Mutations in a minibinder against antitoxin HicB

The target is the antitoxin HicB from Rothia.

Target sequence: MQEIKATARKDGRWWLVDIPSLDSAGQAAKLDDVERAAQEVIELVTEQKPGSYRLLIDYIMPADIRVVWEGSKERDRKAREEQAIAARLARQTVQGLLGRGYNQKETAKLLGLSNQRVNQLTHS

Starting binder sequence: MLDKANITPKEARLNIKILLRMYRRGDLGLFPSWQRFVRRNSARFAEVLPEFPPEDQADFVAFIRRALA

Here is the predicted structure of the unmutated complex.
Amino acid sequence: MQEIKATARKDGRWWLVDIPSLDSAGQAAKLDDVERAAQEVIELVTEQKPGSYRLLIDYIMPADIRVVWEGSKERDRKAREEQAIAARLARQTVQGLLGRGYNQKETAKLLGLSNQRVNQLTHS
Amino acid sequence: MLDKANITPKEARLNIKILLRMYRRGDLGLFPSWQRFVRRNSARFAEVLPEFPPEDQADFVAFIRRALA
Repeated sequence: MQEIKATARKDGRWWLVDIPSLDSAGQAAKLDDVERAAQEVIELVTEQKPGSYRLLIDYIMPADIRVVWEGSKERDRKAREEQAIAARLARQTVQGLLGRGYNQKETAKLLGLSNQRVNQLTHS
Repeated sequence: MLDKANITPKEARLNIKILLRMYRRGDLGLFPSWQRFVRRNSARFAEVLPEFPPEDQADFVAFIRRALA
């Protein structure tokens, strides 16, 4: 099955749809119409039937915005990592208190946690 | 394609078909690079347009007048 790659980028009120392998382009007013616009161009240019090719669309965002988005994703990854470290330390604390003879109710009081939270940390 | 001038008659016929699909889908204007493309190649479009059915000619002219306004 032939694979045809298109790119889609927004400028003003329109989506420009570019198909470099066919040296051709289309346009759509709405994001929801981008795929149809690409299909129309492909089928006009190649005379292929619907369903005889595989369309891959790469949606292009402004490069400066993409950098900001990638920074957001990296910060999220690091935040998840730090949350995992904090959870591990909390489990160690609870386990340490239990090993020294404190019960769950006492442990919750000392740490300012709910009994439910201490129970979660005990069994994780 | 959209950065080309002096497109061939084959390219002009193809792009008339593409532009007509936009119009018939309900687009009321053109992306800026499409506008430049149509302007740069207006003589070629005018040259090949008579080869199309009268309804297509009318729709194309109506679309381009609105889109380049």

All structures and outcomes described here are computed predictions, and none has been checked by experiment.

1. The binder's Arg25 forms a salt bridge with target Glu40, hydrogen-bonds to the target's Gln27 backbone and touches its Arg36 and Ala37. How does p.Arg25Tyr affect recognition of the target? Prediction: Recognition suffers greatly. No reliable bound arrangement emerges, so the cause is uncertain, though a rigid aromatic ring may fit poorly here. The starting design remains the current lead.

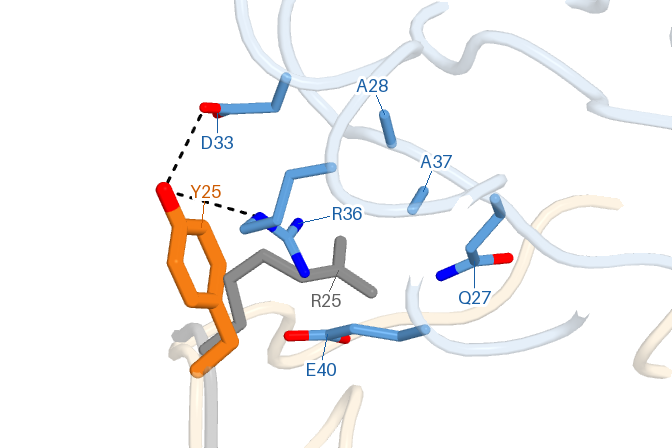
Close-up of p.Arg25Tyr, with the old side chain gray, the new one orange and target residues, including Gln27, Arg36 and Glu40, blue. The close-ups each come from a single predicted structure, whose polar contacts are dashed; the discussion ignores those that don't recur across predictions.

2. The binder's loop residue Asp27 rests against target Trp14 and hydrogen-bonds to target Gln27. Is the p.Asp27Leu mutant a downgrade from the current lead? Prediction: No, an upgrade. Leucine gives up the hydrogen bond but touches target Trp14, Gln27, Ala28 and Ala29. In this version of the loop, broader nonpolar contact probably outweighs that loss. The mutation is carried forward.

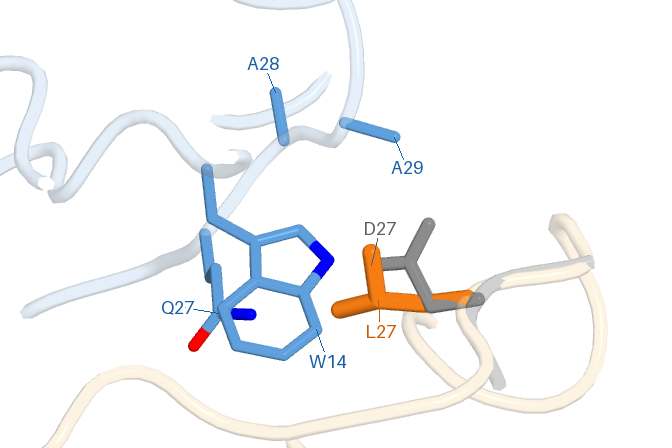
The p.Asp27Leu site beside target Trp14, Gln27, Ala28 and Ala29.

3. Binder Lys4 forms a salt bridge with target Asp23, and binder Arg21 lies against target Leu44. Will the target be bound less tightly after p.Lys4Tyr and p.Arg21Glu? Prediction: Yes, far less tightly. The mutant cannot be placed reliably on the target. Replacing two positive side chains near the target's acidic Asp23 and Glu40 may be responsible, but the two effects cannot be separated.

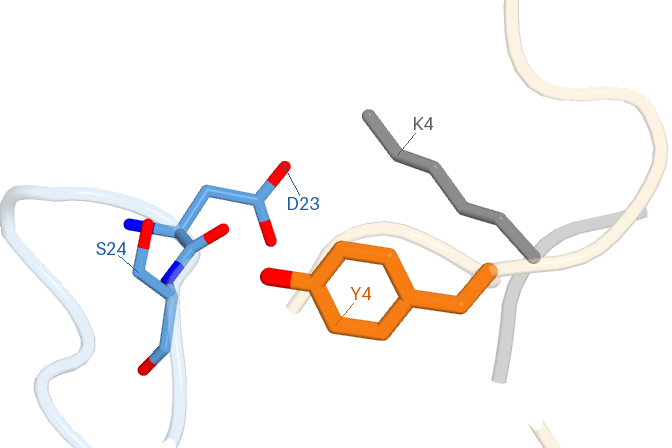
The p.Lys4Tyr site near target Asp23 and Ser24, with the mutant overlaid on the earlier design's pose.

4. Leu2, near the binder's amino terminus, touches target Ala25. Does the p.Leu2Ile mutant hold the target more tightly? Prediction: Seemingly not; its grip loosens sharply. Isoleucine still touches target Ala25 and also reaches target Leu16, so the contacts do not explain the loss.

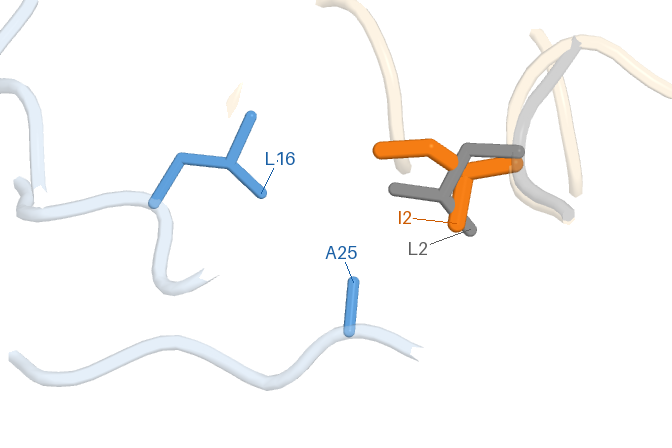
The p.Leu2Ile site with target Leu16 and Ala25.

5. Lys17, in the binder's first helix, leans on target Leu44. What does p.Lys17Phe do to recognition? Prediction: Recognition suffers badly. The modelled complex is too uncertain to reveal new contacts. A stiff ring may be unable to follow lysine's slender, flexible path, even beside a nonpolar partner.

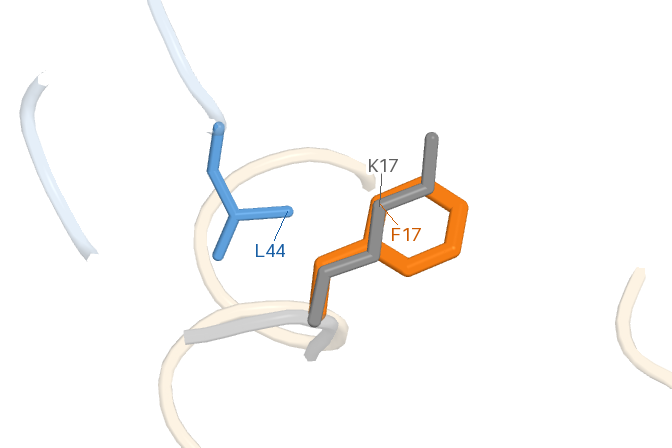
The p.Lys17Phe site next to target Leu44.

6. The binder's loop residue Phe31 touches target Asp11, Trp14, Trp15 and Leu16, and its backbone hydrogen-bonds to target Gln27. Should p.Phe31Ser count as a downgrade? Prediction: No, an upgrade. Serine keeps the backbone bond, still touches target Asp11 and Trp14, and adds a hydrogen bond to that aspartate. A small hydroxyl group probably suits the acidic neighbour better than a phenyl ring does. This mutant becomes the current lead.

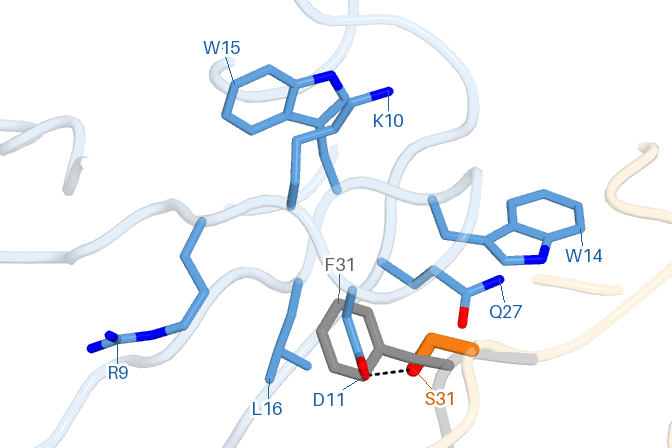
The p.Phe31Ser site among target Asp11, Trp14, Leu16 and Gln27.

7. Binder Arg21 now touches target Glu40, while the backbone of binder Gly29 hydrogen-bonds to target Gln27. Will binding be weaker after p.Arg21Asn and p.Gly29Leu? Prediction: Yes, weaker. Asn21 hydrogen-bonds to target Glu40 and touches target Leu44; Leu29 keeps the backbone bond and reaches target Trp14. These gains do not explain the decline, which might reflect lost positive charge, lost glycine flexibility or both.

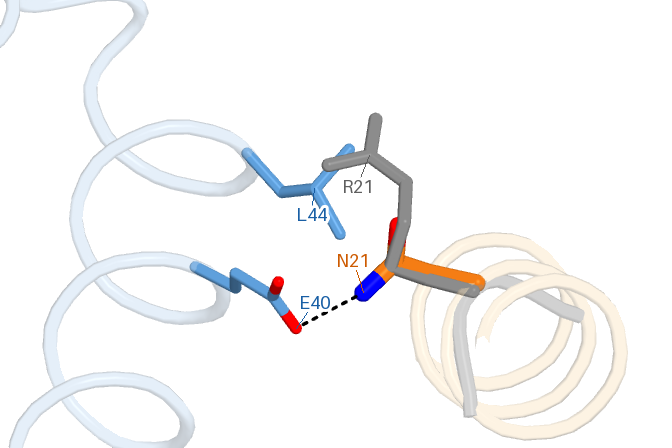
The p.Arg21Asn site with target Glu40 and Leu44.

8. Binder Ser31 hydrogen-bonds to target Asp11 and Gln27, whereas Ala46, in the binder's second helix, has no lasting target contact. Do p.Ser31Pro and p.Ala46Glu tighten the hold? Prediction: Seemingly not; the grip loosens greatly. Pro31 touches target Asp11, Trp14 and Gln27 but makes neither bond, and Glu46 finds no steady partner. Binder Trp34 also loses its bond to the target's Gly26 backbone. Proline, lacking both a hydroxyl and a backbone NH, is the likelier cause, although it is not tested alone.

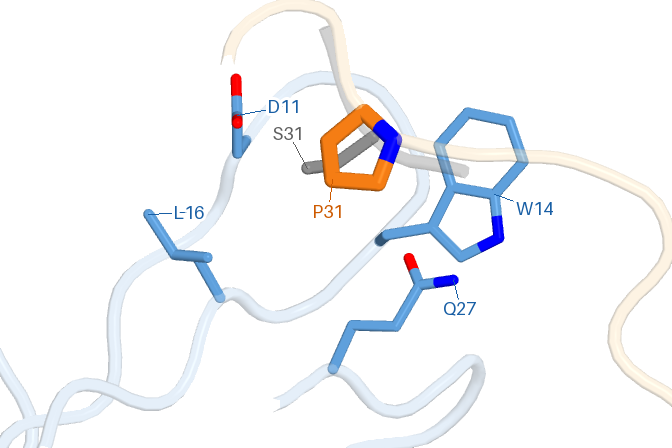
The p.Ser31Pro site near target Asp11, Trp14 and Gln27.

9. In the current lead, Arg25 pairs with target Glu40 but also sits against the target's positively charged Arg36. How does p.Arg25Leu affect recognition? Prediction: Recognition looks essentially the same. Leucine touches target Glu40, and binder Arg21 takes over the salt bridge. That handover, along with less charge repulsion, may offset the loss. The mutation is not kept.

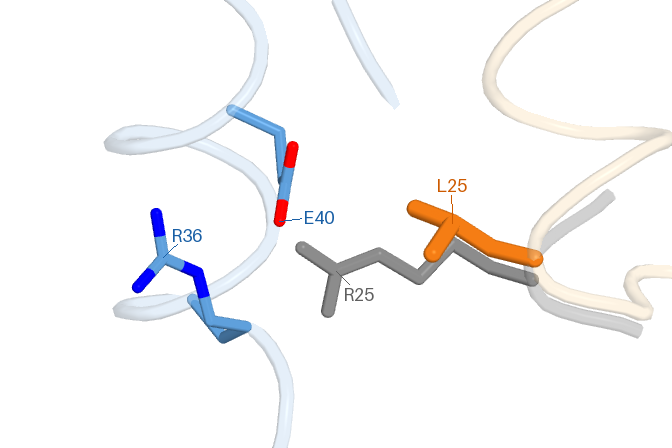
The p.Arg25Leu site with target Arg36 and Glu40.

10. Ile18, in the binder's first helix, sits against target Val41. Is p.Ile18Phe a step down from the current lead? Prediction: Yes, a large one. Phenylalanine touches target Val41, Leu44 and Val45. Despite its wider reach, the ring may be too bulky for the two helices to settle together.

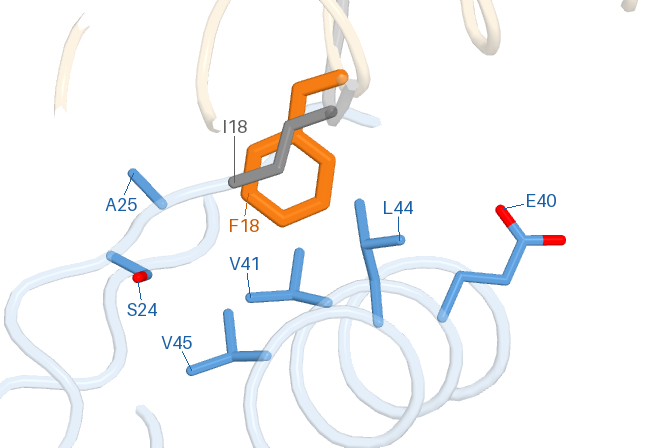
The p.Ile18Phe site beside target Val41, Leu44 and Val45.

11. Binder Leu27 touches target Trp14 and Gln27, while binder Leu28 only grazes that tryptophan. Will the target be bound less tightly after p.Leu27Asp and p.Leu28Glu? Prediction: No, more tightly. The restored Asp27 touches target Trp14 and hydrogen-bonds to target Gln27, whose backbone regains its bond with binder Arg25. Glu28 remains peripheral. The loop, now carrying Ser31, may favour a polar network, but neither mutation can be credited alone. Both are carried forward.

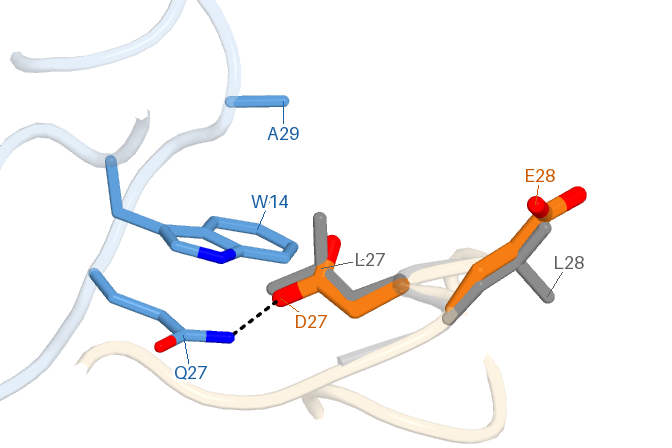
The p.Leu27Asp and p.Leu28Glu sites with target Trp14, Gln27 and Ala29.

12. Binder Met1 touches target Asp23 and bonds to it through the binder backbone. Does the p.Met1Asn mutant hold on more tightly? Prediction: Seemingly not; its grip stays similar. Asparagine hydrogen-bonds to the target's Asp18 and Ser24 backbone while still touching its Asp23. The chain end appears to trade one set of contacts for a comparable one, and the current lead keeps Met1.

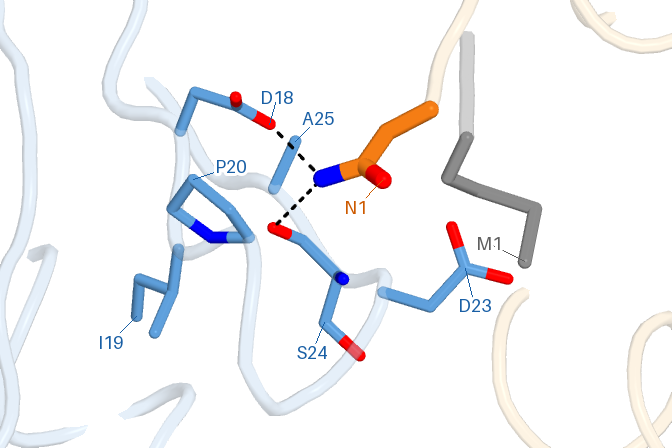
The p.Met1Asn site near target Asp18, Asp23 and Ser24.

13. Binder Leu14 rests on target Val45, and binder Arg25 bonds to the target's Glu40 and Gln27 backbone. What do p.Leu14Trp and p.Arg25Ile do to recognition? Prediction: Recognition suffers severely. The new tryptophan leaves target Val45 and hydrogen-bonds to target Ser24, while isoleucine only brushes target Glu40. Binder Met1, Arg21 and Asp27 lose contacts too, suggesting a wider disturbance that either mutation could cause.

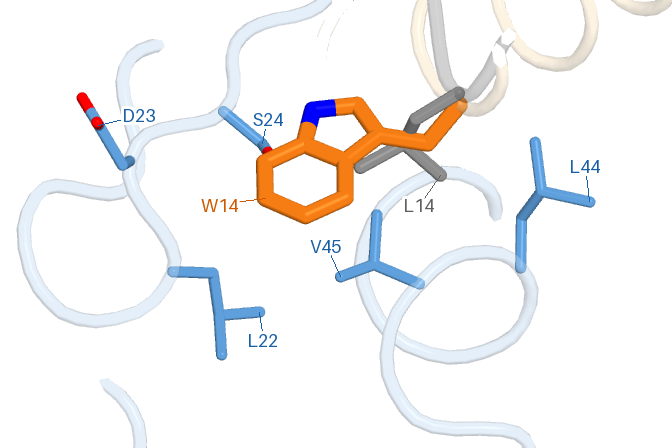
The p.Leu14Trp site with target Ser24, Leu44 and Val45.

14. Lys4, in the binder's opening loop, pairs with target Asp23. Should the p.Lys4Arg mutant be considered a downgrade? Prediction: No, essentially a lateral move. Arginine preserves the salt bridge, suggesting that either positive side chain serves here. The current lead retains lysine.

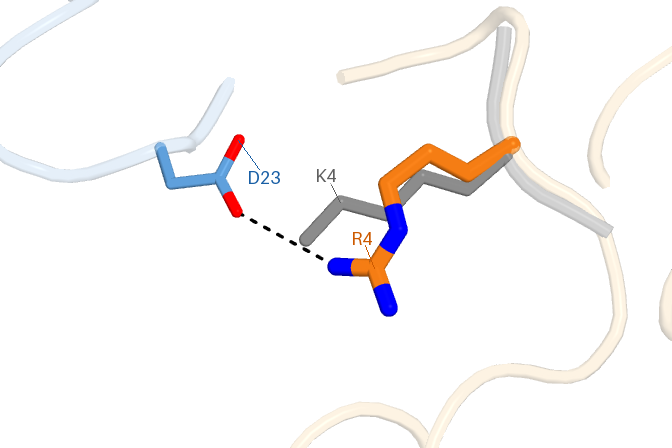
The p.Lys4Arg site next to target Asp23.

15. Binder Arg25 links the target's Glu40 and Gln27 backbone. Will the target be held less firmly after p.Arg25Glu? Prediction: Yes, less firmly. Glutamate loses both bonds and places its negative charge against target Glu40, which also loses contact with binder Arg21. Since leucine is tolerated in an earlier lead, repulsion probably matters beyond the removal of arginine.

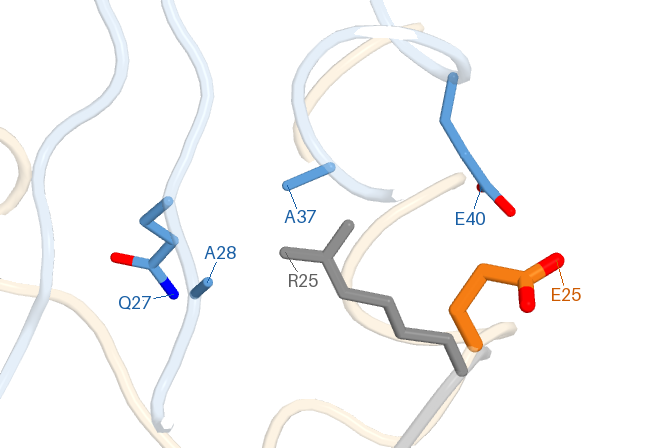
The p.Arg25Glu site near target Gln27, Ala37 and Glu40.

16. Trp34, in the binder's second helix, covers target Ala25, Gly26 and Gln27 and hydrogen-bonds to that glycine's backbone. Does p.Trp34Val strengthen the hold? Prediction: Seemingly not; the grip loosens. Valine merely skims target Asp11, Leu16 and Gln27. It is probably too short to cover this strand, and it has no counterpart to the indole NH.

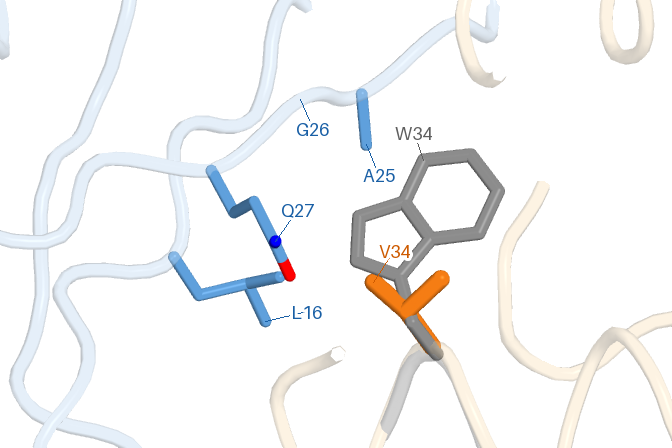
The p.Trp34Val site with target Leu16, Ala25, Gly26 and Gln27.

17. Binder Ile18 now touches target Val41 and Leu44. How does p.Ile18Tyr change recognition? Prediction: Recognition suffers. Tyrosine keeps both contacts and reaches target Gly26 and Glu40, which lose their respective contacts with binder Met22 and Arg21. As with phenylalanine, the ring probably crowds a site better suited to isoleucine.

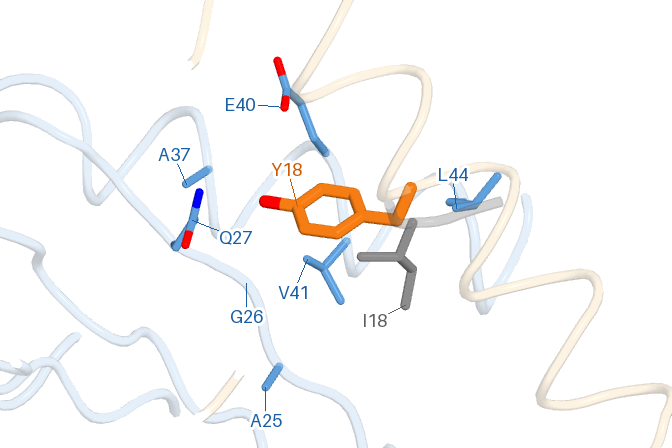
The p.Ile18Tyr site among target Gly26, Glu40, Val41 and Leu44.

18. The binder's loop residue Leu30 lightly brushes target Trp14 and Gln27, while its Ile18 meets target Val41 and Leu44. Is combining p.Ile18Tyr with p.Leu30Met a downgrade from the current lead? Prediction: Yes, a downgrade. Tyrosine makes the same contacts as before and adds a hydrogen bond to the target's Gln27 backbone; the Met30 backbone bonds to target Trp14. These additions apparently fail to offset the ring's bulk.

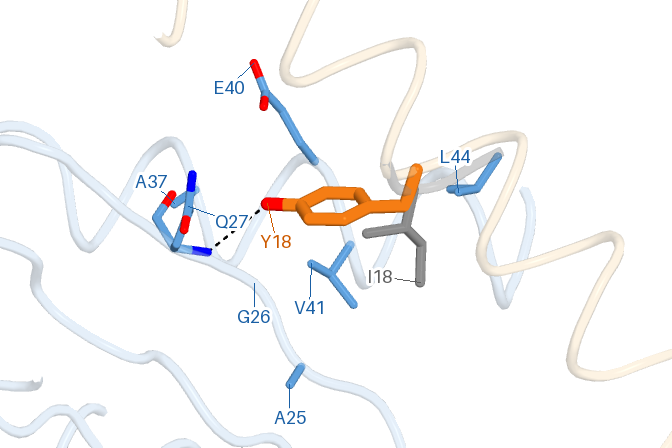
The p.Ile18Tyr site in the double mutant, with target Gly26, Gln27, Val41 and Leu44.

19. Ser33, early in the binder's second helix, hydrogen-bonds to target Asp11 through both backbone and side chain. Will the target be bound less tightly after p.Ser33Lys? Prediction: No, about equally tightly. Lysine keeps the backbone bond and touches target Leu16, perhaps compensating for the missing hydroxyl. The mutation is not kept.

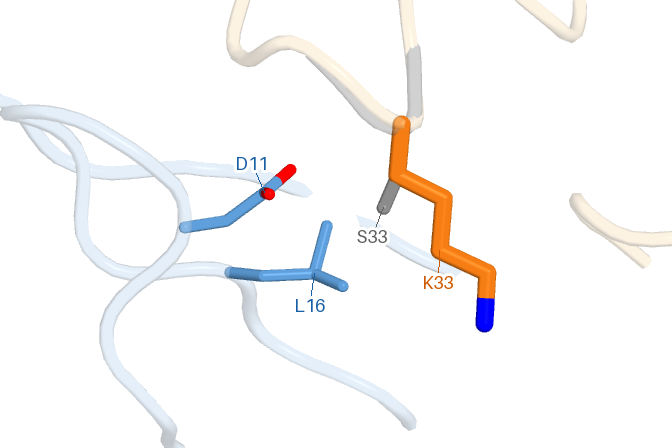
The p.Ser33Lys site with target Asp11 and Leu16.

The best design overall is mutant 11, predicted to be far better than the start. It carries p.Leu28Glu and p.Phe31Ser, with position 27 back at its original aspartate.

Final binder sequence: MLDKANITPKEARLNIKILLRMYRRGDEGLSPSWQRFVRRNSARFAEVLPEFPPEDQADFVAFIRRALA

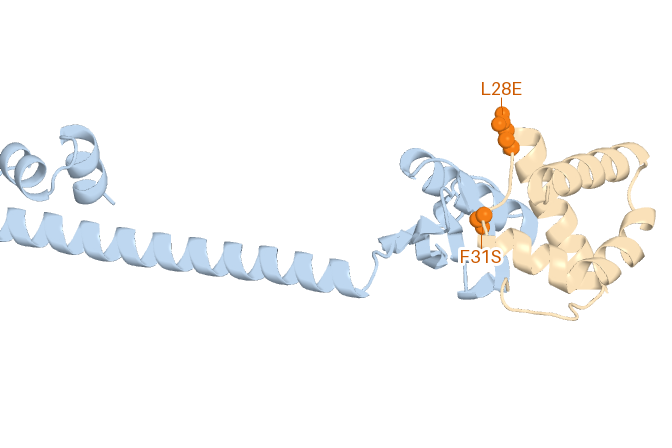
The whole final complex, with the target pale blue, the binder pale orange and side chains that differ from the start as orange spheres.

Against the target helix bearing Val41, Leu44 and Val45, the predictions favour aliphatic contacts from binder Leu14, Lys17, Ile18 and Arg21. Aromatic replacements at binder positions 17, 18 and 25 fare poorly, even where they add contacts. Near the target's acidic residues, the predictions favour lysine or arginine at binder position 4, facing target Asp23, and arginines at 21 and 25, facing target Glu40. Leucine is tolerated at 25, but glutamate is best avoided.

Along the target's strands, the predictions favour keeping binder Leu2 over isoleucine and the broad ring of binder Trp34 over valine. They also favour a largely polar binder loop, with Glu28 at the edge, Asp27 and the Gly29 backbone bonding to target Gln27, and a small hydrogen-bond donor, Ser31, facing target Asp11.